# Reshaping a nanobody interface against an aminoglycoside phosphotransferase

This site on an aminoglycoside phosphotransferase from a Flavobacteriales bacterium posed a mixed chemical problem. Helical leucines offered nonpolar surface, while a neighbouring loop and strand presented charged side chains and backbone groups available for hydrogen bonding. A nanobody (VHH) had to accommodate both kinds of surface at once.

Target sequence: MNKPQTLRSLIDAWFRKQGFRQLRFKGPTERITTHHMDHTLVYKLHNRPDHDTFYKEATGGSLIVFEVSTQDGAVRYDGYCPLLLFGIWERKLSFKADAGKLAPYRKEGFEMEQQFLALLERHSSGQT

Starting nanobody: QVKLQQSGGGLVQPGGSLRLSCAASESLGLNKVMGWYRQAPGNQRELVATINSIGFTKYADSVKGRFTISRDNAKNTVYLQMNNLEPGDTAVYYCNLKKYKPDGDSENYWGQGTQVTVSS

In silico complex, binder last:
């Protein structure tokens, strides 16, 4: 039971605990479908080399996405909400708060990012 | 802004040992890697060793078995124990902290450098 933890295994466990799914890519892109108010929403995510992609449905059928790499010996990530404008169109909306208010799904992403940052900024609990 | 304060270094004979220290002004989280680089005159800075927040290490082939990187989490300090030193180890040694930012960019912080000289 006392397998050494890796950065990747820590990240996988954390995202699973938060209700995220890991997207498996069969090619350069994959599609995720959600539903909101009788509409089918389709998001296209790109397979990013050296990254694992985690996603979760948010308010309004939007997605919270984290692309995470542990290859450099530390956790590096990019968090965003994909945006779809009347068809298949790809855009990243950063979780960062701006000078104004956040839409509900961006607020959900921002709050999840703050929890993730808290995980990342903890001291290592192990001895060297 | 992260500050890195190095100590150690100096002149030693071949076969000797030195220990370098690097104290960081902030804790070392999962989004950070610390390490040591070195630069001899006329050369590019090269990786010597790294350690991450969960204790995993990497070493340049040229120092494996002779150098050991370690951390003291309570002191936010990283050490490089250098044994069986050779003239080819002569260089300025730099402590590094690489910190990944929320958008995937990174920042590198460097210590002031310390001279290690191995000569008879």
């Amino acid at each position: 039971m006392n397998k050494p933890q890796t950065l990747r295994s820590l990240i996988d466990a954390w995202f699973r605990k938060q209700g995220f799914r890991q997207l498996r890519f069969k090619g350069p892109t994959e599609r995720i479908t959600t539903h909101h108010m009788d509409h089918t929403l389709v998001y296209k995510l790109h397979n990013r080399p050296d990254h694992d992609t985690f996603y979760k449905e948010a308010t309004g059928g939007s997605l919270i996405v984290f692309e995470v790499s542990t290859q450099d010996g530390a956790v590096r990530y990019d968090g965003y909400c994909p945006l779809l404008l009347f068809g298949i169109w790809e855009r990243k909306l950063s979780f960062k708060a701006d000078a104004g208010k956040l839409a509900p799904y961006r607020k959900e992403g921002f709050e999840m990012e703050q929890q993730f940052l808290a995980l990342l900024e903890r001291h290592s609990s192990g001895q060297t | 802004q992260v500050k890195l304060q190095q100590s150690g270094g100096g002149l030693v004979q071949p076969g000797g040992s030195l220990r370098l220290s690097c104290a960081a002004s902030e804790s070392l989280g999962l989004n950070k890697v610390m390490g040591w680089y070195r630069q001899a005159p006329g050369n590019q800075r090269e990786l010597v060793a790294t350690i991450n927040s969960i204790g995993f290490t990497k070493y340049a082939d040229s120092v494996k078995g002779r150098f050991t990187i370690s951390r003291d989490n309570a002191k936010n300090t990283v050490y490089l124990q250098m044994n069986n030193l050779e003239p080819g180890d002569t260089a300025v040694y730099y402590c590094n902290l690489k910190k990944y930012k929320p958008d995937g960019d990174s920042e590198n912080y460097w210590g002031q450098g310390t001279q290690v000289t191995v000569s008879s």

All structures and binding outcomes here were computed, and none was checked by experiment. Numbering is sequential along each chain, not by an antibody scheme.

Initially, the binder's CDR1 lay against target L119, L120 and H123, its CDR2 against T6, L7 and G73, and its CDR3 along D72 to D78. Each candidate was compared with the parent sequence, meaning the best design up to that point. Mutations always refer to the binder.

## Candidate 1: Y100->L, P102->S, D103->Y

These CDR3 mutations were predicted to destabilize the complex severely, leaving no reliable binding pose. Binder Y100 had hydrogen-bonded to target D72 and rested against A74 and R76, P102 had covered target L117, and D103 had paired with target K96 while near the like-charged D78. Leucine could not supply that hydrogen bond and serine offered less nonpolar surface, but the individual effects were inseparable.

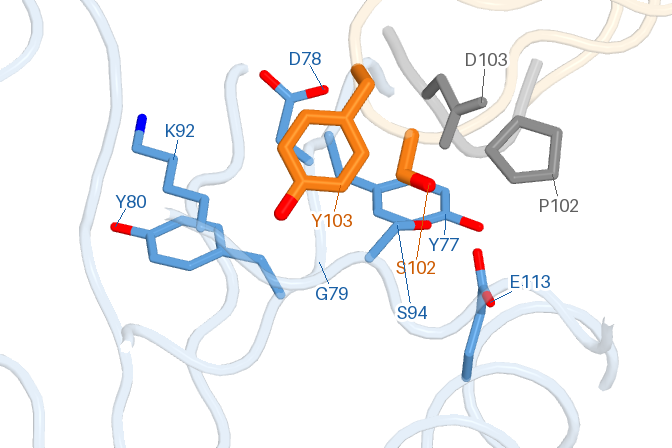
D103->Y and P102->S near target Y77, D78 and E113, with old side chains gray, new ones orange and target residues blue. Throughout, dashed lines are the polar contacts of just the one model drawn; the text goes by what most predictions agree on, which may be fewer bonds.

## Candidate 2: I54->F, Y100->F, P102->V

Predicted binding after these mutations was, tentatively, much reduced, and no dependable pose emerged. Binder I54 had fitted against target T6 and L7, where a rigid ring may have been too bulky. Phenylalanine at 100 lacked the hydroxyl available to target D72, and valine at 102 removed proline's constraint on the loop. Any of these could have contributed.

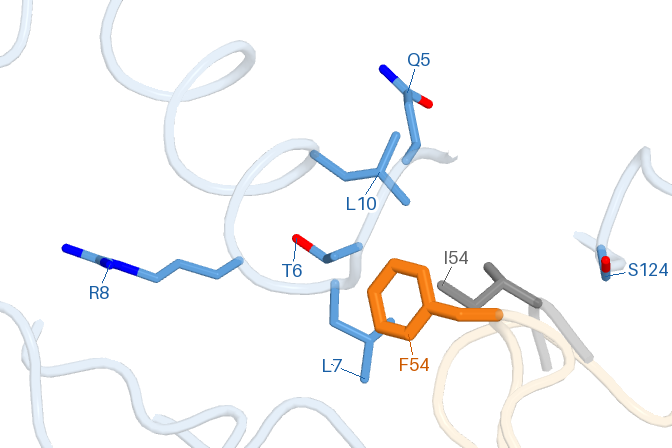
I54->F beside target T6, L7 and L10, overlaid on the parent's pose.

## Candidate 3: N52->L

With N52->L, the binder appeared in the prediction to bind far less tightly, with no credible placement. Binder N52 had hydrogen-bonded to the backbone of target G73. Leucine is similar in size but has no polar side-chain group, so this lone mutation suggested that the hydrogen bond mattered.

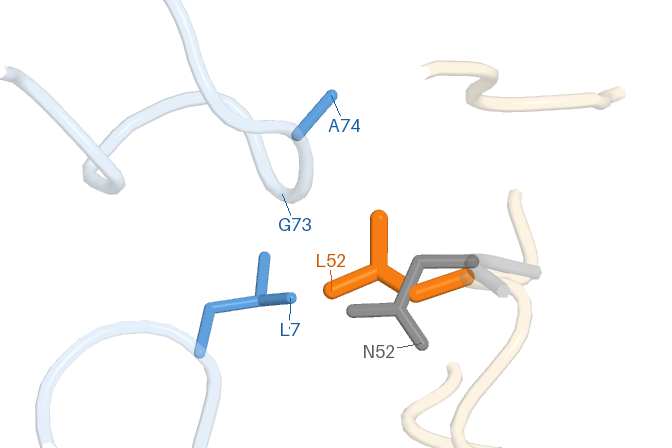
N52->L near target L7, G73 and A74, superimposed on the parent's pose.

## Candidate 4: S53->P, K101->R, D103->E

This combination was a large loss for predicted binding and left the pose unresolved. The backbone of binder S53 had hydrogen-bonded to target S124, and proline, which restricts the backbone and lacks an amide hydrogen, may have disturbed that arrangement. Binder K101 had only grazed target Y77, while glutamate at 103 retained the negative charge that had sat near target D78. No single cause was isolated.

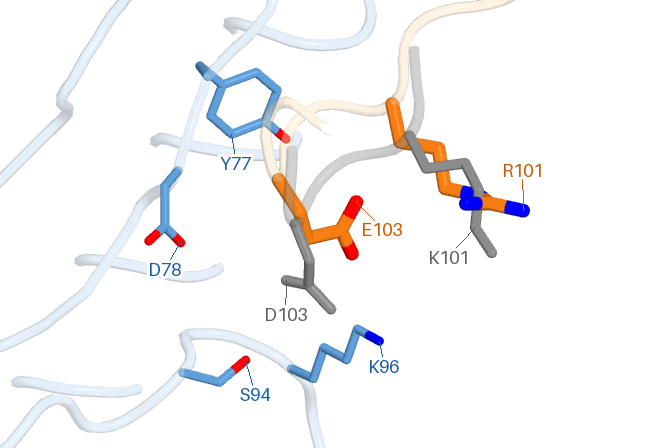
D103->E and K101->R near target Y77, D78 and K96, placed on the parent's pose.

## Candidate 5: S53->D, G104->F

It seemed that these mutations left predicted affinity much lower, without a trustworthy pose. Binder S53 and G104 had both hydrogen-bonded through their backbones, to target S124 and the backbone of Y77 respectively. A phenyl ring might have obstructed the close approach that glycine allowed, although the new charge at 53 could also have been responsible.

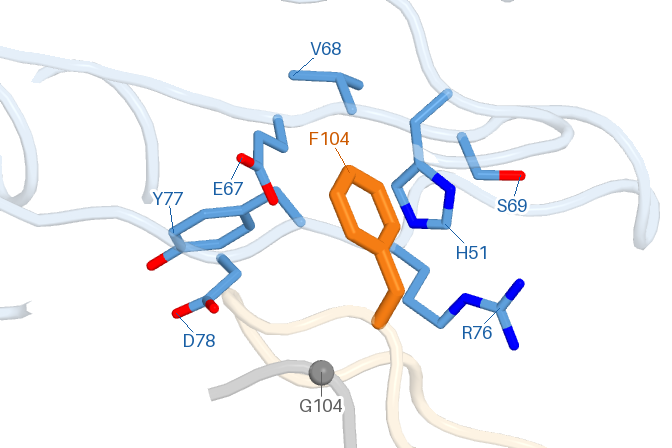
G104->F beside target R76, Y77 and D78, overlaid on the parent's pose.

## Candidate 6: F56->E

F56->E was predicted to stabilize the complex substantially, and it entered the parent sequence. Binder F56 had leaned on target T6, whereas glutamate only brushed Q5, T6 and L7. Elsewhere, binder L30 gained contact with target L7, and the salt bridge from binder D103 to target K96 dropped out.

These contacts did not fully explain the gain. Later models of this design and its descendants placed E56 against target T6 and hydrogen-bonded to the L7 backbone. Because L7 lies where a helix begins, a carboxylate plausibly suited its exposed backbone amide better than a phenyl ring did.

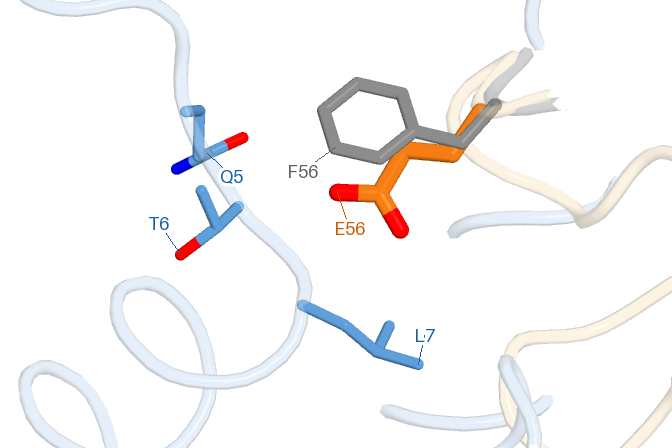
F56->E beside target Q5, T6 and L7.

## Candidate 7: G29->L, N31->G, I54->L

Computed binding after these mutations tentatively fell a long way, and the binder found no convincing orientation. Binder G29 had scarcely reached target L120, N31 had rested on it, and I54 had contacted target T6 and L7. Glycine removed the side chain at 31, while the leucines added bulk at 29 and altered branching at 54. Lost packing and poor fit were both possible causes.

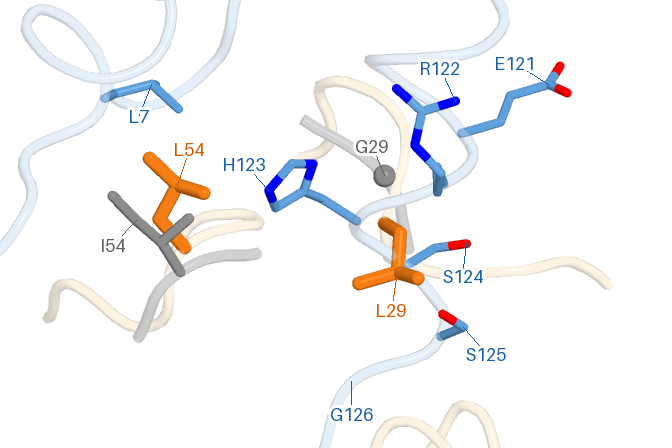
I54->L and G29->L with target L7 and E121 to G126, superimposed on the parent's pose.

## Candidate 8: G29->T, N31->L

With this pair, the modelled binder appeared to hold the target more tightly, and both mutations were carried forward. Binder T29 packed against target E121, where glycine had offered only a glancing contact with L120. Binder L31 kept asparagine's contact with target L120 but made it with a nonpolar side chain, probably a better chemical match. Binder Y100 also gained contact with target V75. The credit belonged to the pair, since neither was tried alone.

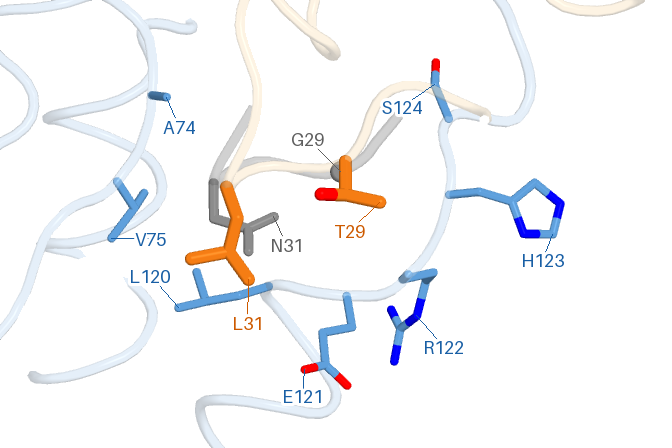
N31->L and G29->T near target V75, L120 and E121.

## Candidate 9: G55->S, Y100->G

These mutations were a heavy loss for predicted binding. Binder position 55 made no consistent target contact before or after. Binder Y100 had hydrogen-bonded to target D72 and covered A74, V75 and R76, but glycine merely skimmed the last two. The pose moved, and binder S27 lost target H123. Removing the ring was the likelier cause, though serine might have altered the CDR2 conformation.

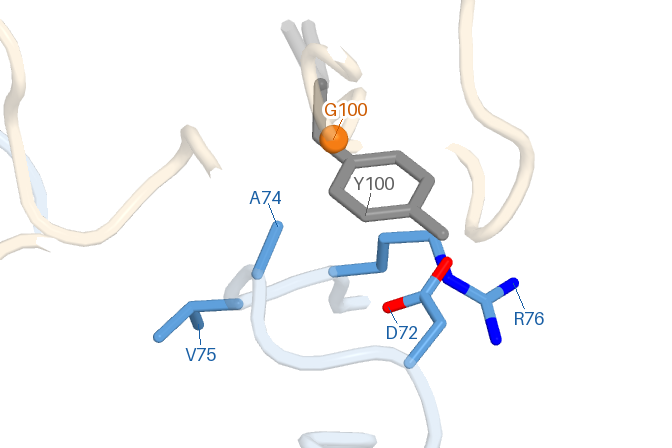
Y100->G beside target D72, A74, V75 and R76.

## Candidate 10: L30->W, D103->F

It seemed that this pair left computed affinity far lower, with no well-defined complex. Binder L30 had nestled against target L7, L119 and L120 while forming backbone hydrogen bonds with V75 and L120, a setting probably too tight for tryptophan. Phenylalanine at 103 removed a charge near target D78 and E113, but also ruled out the K96 salt bridge, which had reappeared in the parent's model.

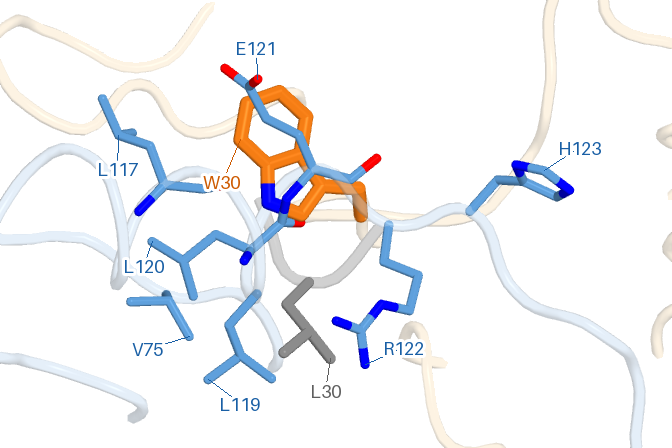
L30->W among target V75, L119 and L120, placed on the parent's pose.

## Candidate 11: T29->N

T29->N was predicted to leave the complex about as stable as before, so the parent kept threonine. Asparagine preserved the contact with target E121 and added one with L120, without evident benefit. The position seemed to accept either small polar side chain.

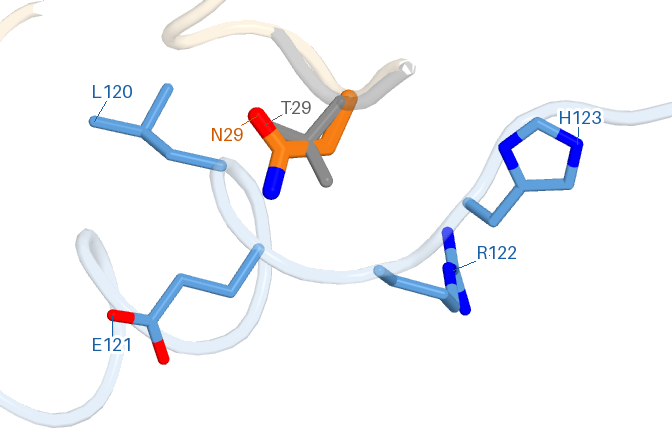
T29->N beside target L120 and E121.

## Candidate 12: N52->Q

Predicted binding after N52->Q was, tentatively, sharply reduced. Glutamine touched target L7 and G73 but lost asparagine's hydrogen bond to the G73 backbone. Binder E56 also lost its contact with target T6 and its hydrogen bond to L7. Together with the leucine result, this suggested that position 52 needed both a polar group and the correct reach.

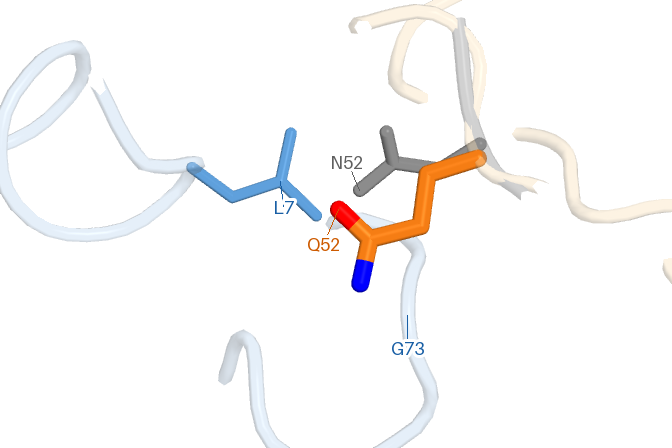
N52->Q near target L7 and G73.

## Candidate 13: L30->F

With L30->F, the binder appeared to bind much less tightly in the model, and its pose changed. Binder L30's packing on target L7, L119 and L120 and its backbone hydrogen bonds all disappeared, and phenylalanine met target L84 instead. Binder Y100 lost target V75 as well. Hydrophobicity alone was apparently insufficient at a position that suited leucine's shape.

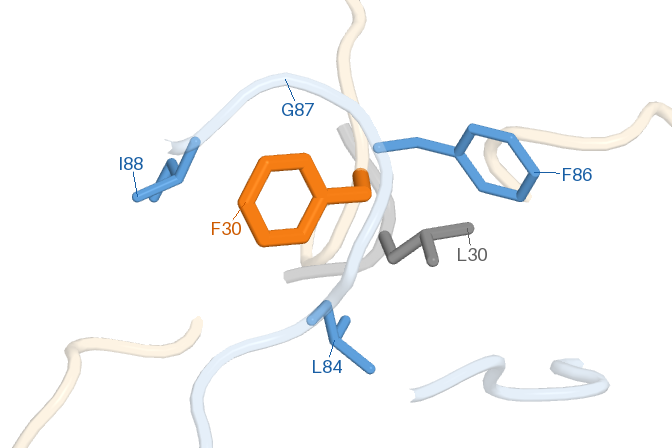
L30->F near target L84, F86 and I88, with the parent binder laid onto the new pose.

## Candidate 14: Y100->H, D103->G, N108->D

This set was a gain for predicted binding, and all three mutations joined the parent sequence. Binder H100 retained tyrosine's hydrogen bond to target D72 and its packing on A74, V75 and R76. Binder G103 gave up the salt bridge to target K96, but removed a negative charge near D78 and E113 and formed a backbone hydrogen bond with Y77. Binder position 108 had no persistent target contact in either form. Less repulsion and better backbone pairing were a plausible explanation, though no mutation was isolated.

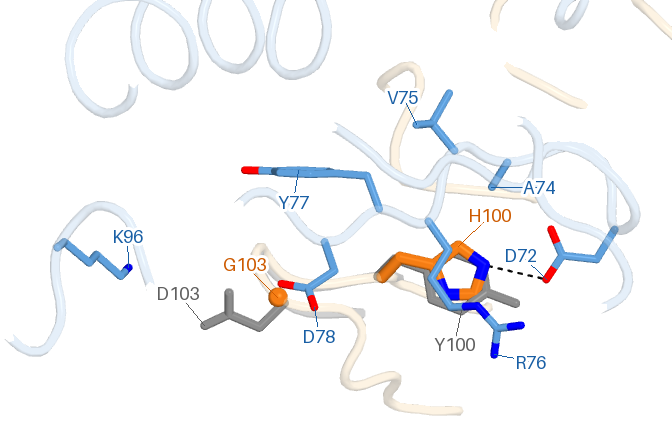
Y100->H and D103->G with target D72, R76, Y77, D78 and K96.

## Candidate 15: L31->F, I54->L, S106->K

It seemed that these mutations left modelled affinity much lower, and no reliable pose was obtained. Binder L31 had packed against target L120 and I54 against T6 and L7, so both replacements reshaped existing contacts. Lysine at 106 might have brought positive charge near target R76, which serine had only grazed. I54->L had also featured in candidate 7, but never alone.

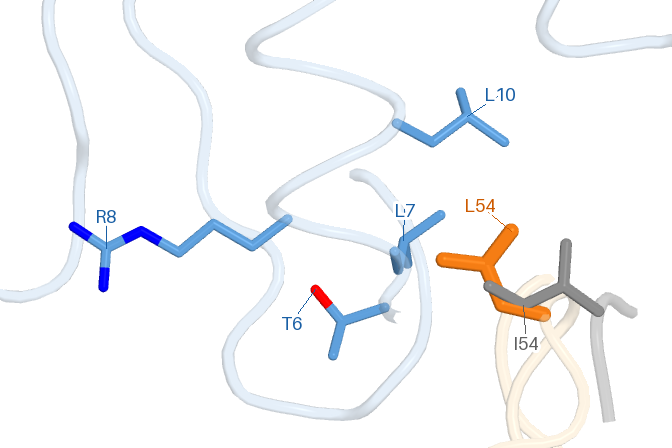
I54->L beside target T6, L7 and L10, overlaid on the parent's pose.

## Candidate 16: L30->Y, N52->F, K98->E

These mutations were predicted to destabilize the complex greatly, leaving its geometry uncertain. Tyrosine put another ring where binder L30 had fitted among the target's leucines, and phenylalanine could not reproduce binder N52's hydrogen bond to target G73. Both echoed earlier single-mutation losses. Glutamate at 98 might additionally have repelled target D72, which lysine had lightly contacted.

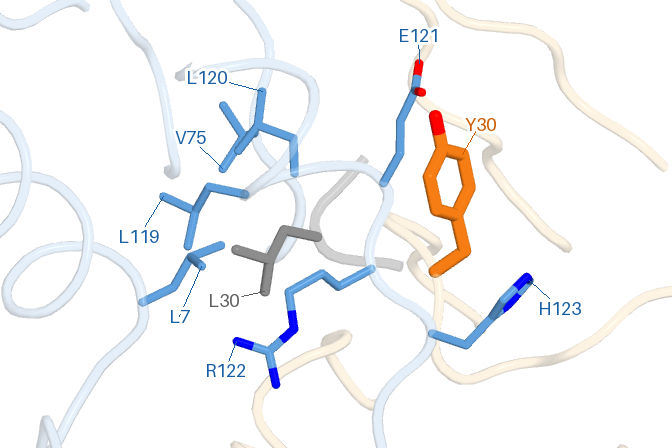
L30->Y among target L7, V75, L119 and L120, superimposed on the parent's pose.

## Candidate 17: V33->Y, I54->V, E56->F

Computed binding after these mutations was tentatively far weaker, with no credible pose. Binder V33 had sat against target G73 and A74, where tyrosine may have lacked room. Valine shortened the side chain facing target T6 and L7. Phenylalanine at 56 could not accept glutamate's hydrogen bond from the target L7 backbone and reversed an earlier gain, though its share of this loss was unknown.

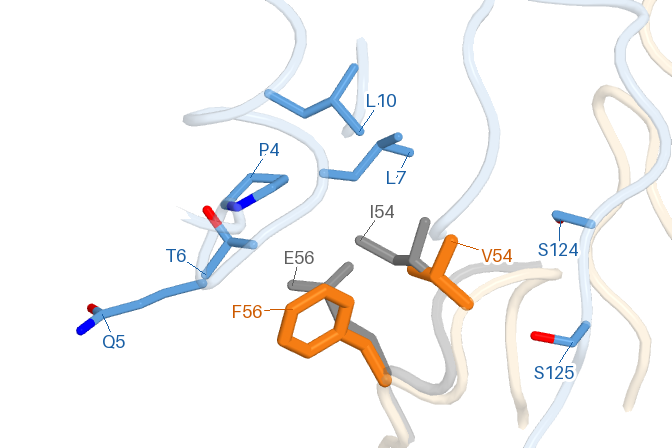
I54->V and E56->F near target Q5, T6 and L7, placed on the parent's pose.

## Candidate 18: K58->M

With K58->M, the binder appeared in the prediction to bind about as tightly, and the parent kept lysine. Binder K58 had made only marginal contact with target Q71, while methionine packed against D72. The new contact brought no clear advantage, perhaps because a nonpolar side chain gained little beside a carboxylate.

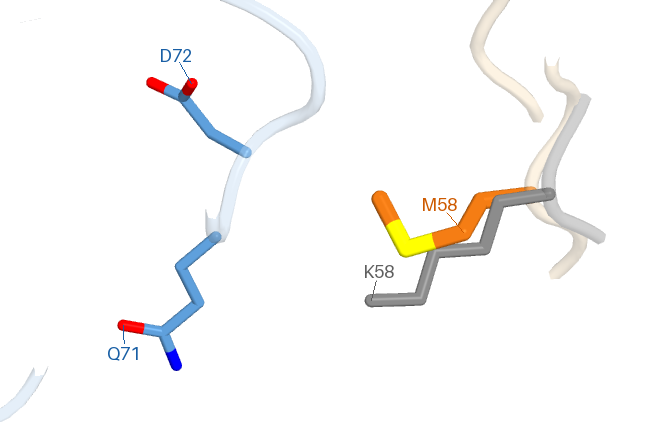
K58->M beside target Q71 and D72.

## The resulting design

Candidate 14 was the best overall, carrying G29->T, N31->L, F56->E, Y100->H, D103->G and N108->D. Its interface was modelled with confidence, and its predicted binding was far better than that of the starting nanobody.

Final sequence: QVKLQQSGGGLVQPGGSLRLSCAASESLTLLKVMGWYRQAPGNQRELVATINSIGETKYADSVKGRFTISRDNAKNTVYLQMNNLEPGDTAVYYCNLKKHKPGGDSEDYWGQGTQVTVSS

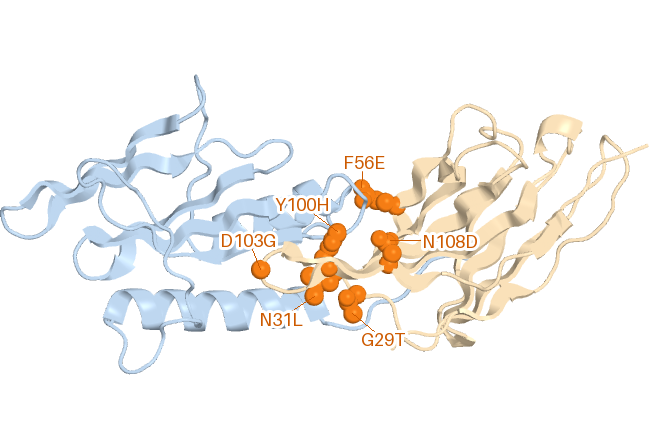
The whole final complex, with the target pale blue, the binder pale orange and side chains that differ from the start as orange spheres.

## What the predictions favored at this site

Against the target's L7, L119 and L120, the predictions favored leucine at binder position 30, with its backbone bonded to target V75 and L120. Leucine at 31 and a small polar residue at 29 complemented it. In CDR2, they favored asparagine at 52 for the target G73 backbone and glutamate at 56 near the target L7 backbone. Binder V33, I54 and P102 supplied further packing, although they were only ever changed alongside other residues.

In CDR3, the favored designs had a hydrogen-bonding ring at 100, histidine or tyrosine, to reach target D72 and cover A74 to R76. Glycines at 103 and 104 paired with the target Y77 backbone without placing an acid beside D78 and E113.

The clearest things to avoid were an aromatic ring at binder position 30, a longer or nonpolar side chain at 52, and phenylalanine at 56. Removing the ring at 100 was also suspect. Extra contacts at 29 and 58 made little predicted difference, whereas the favored designs combined close-fitting nonpolar side chains with well-placed hydrogen bonds to the target's backbone.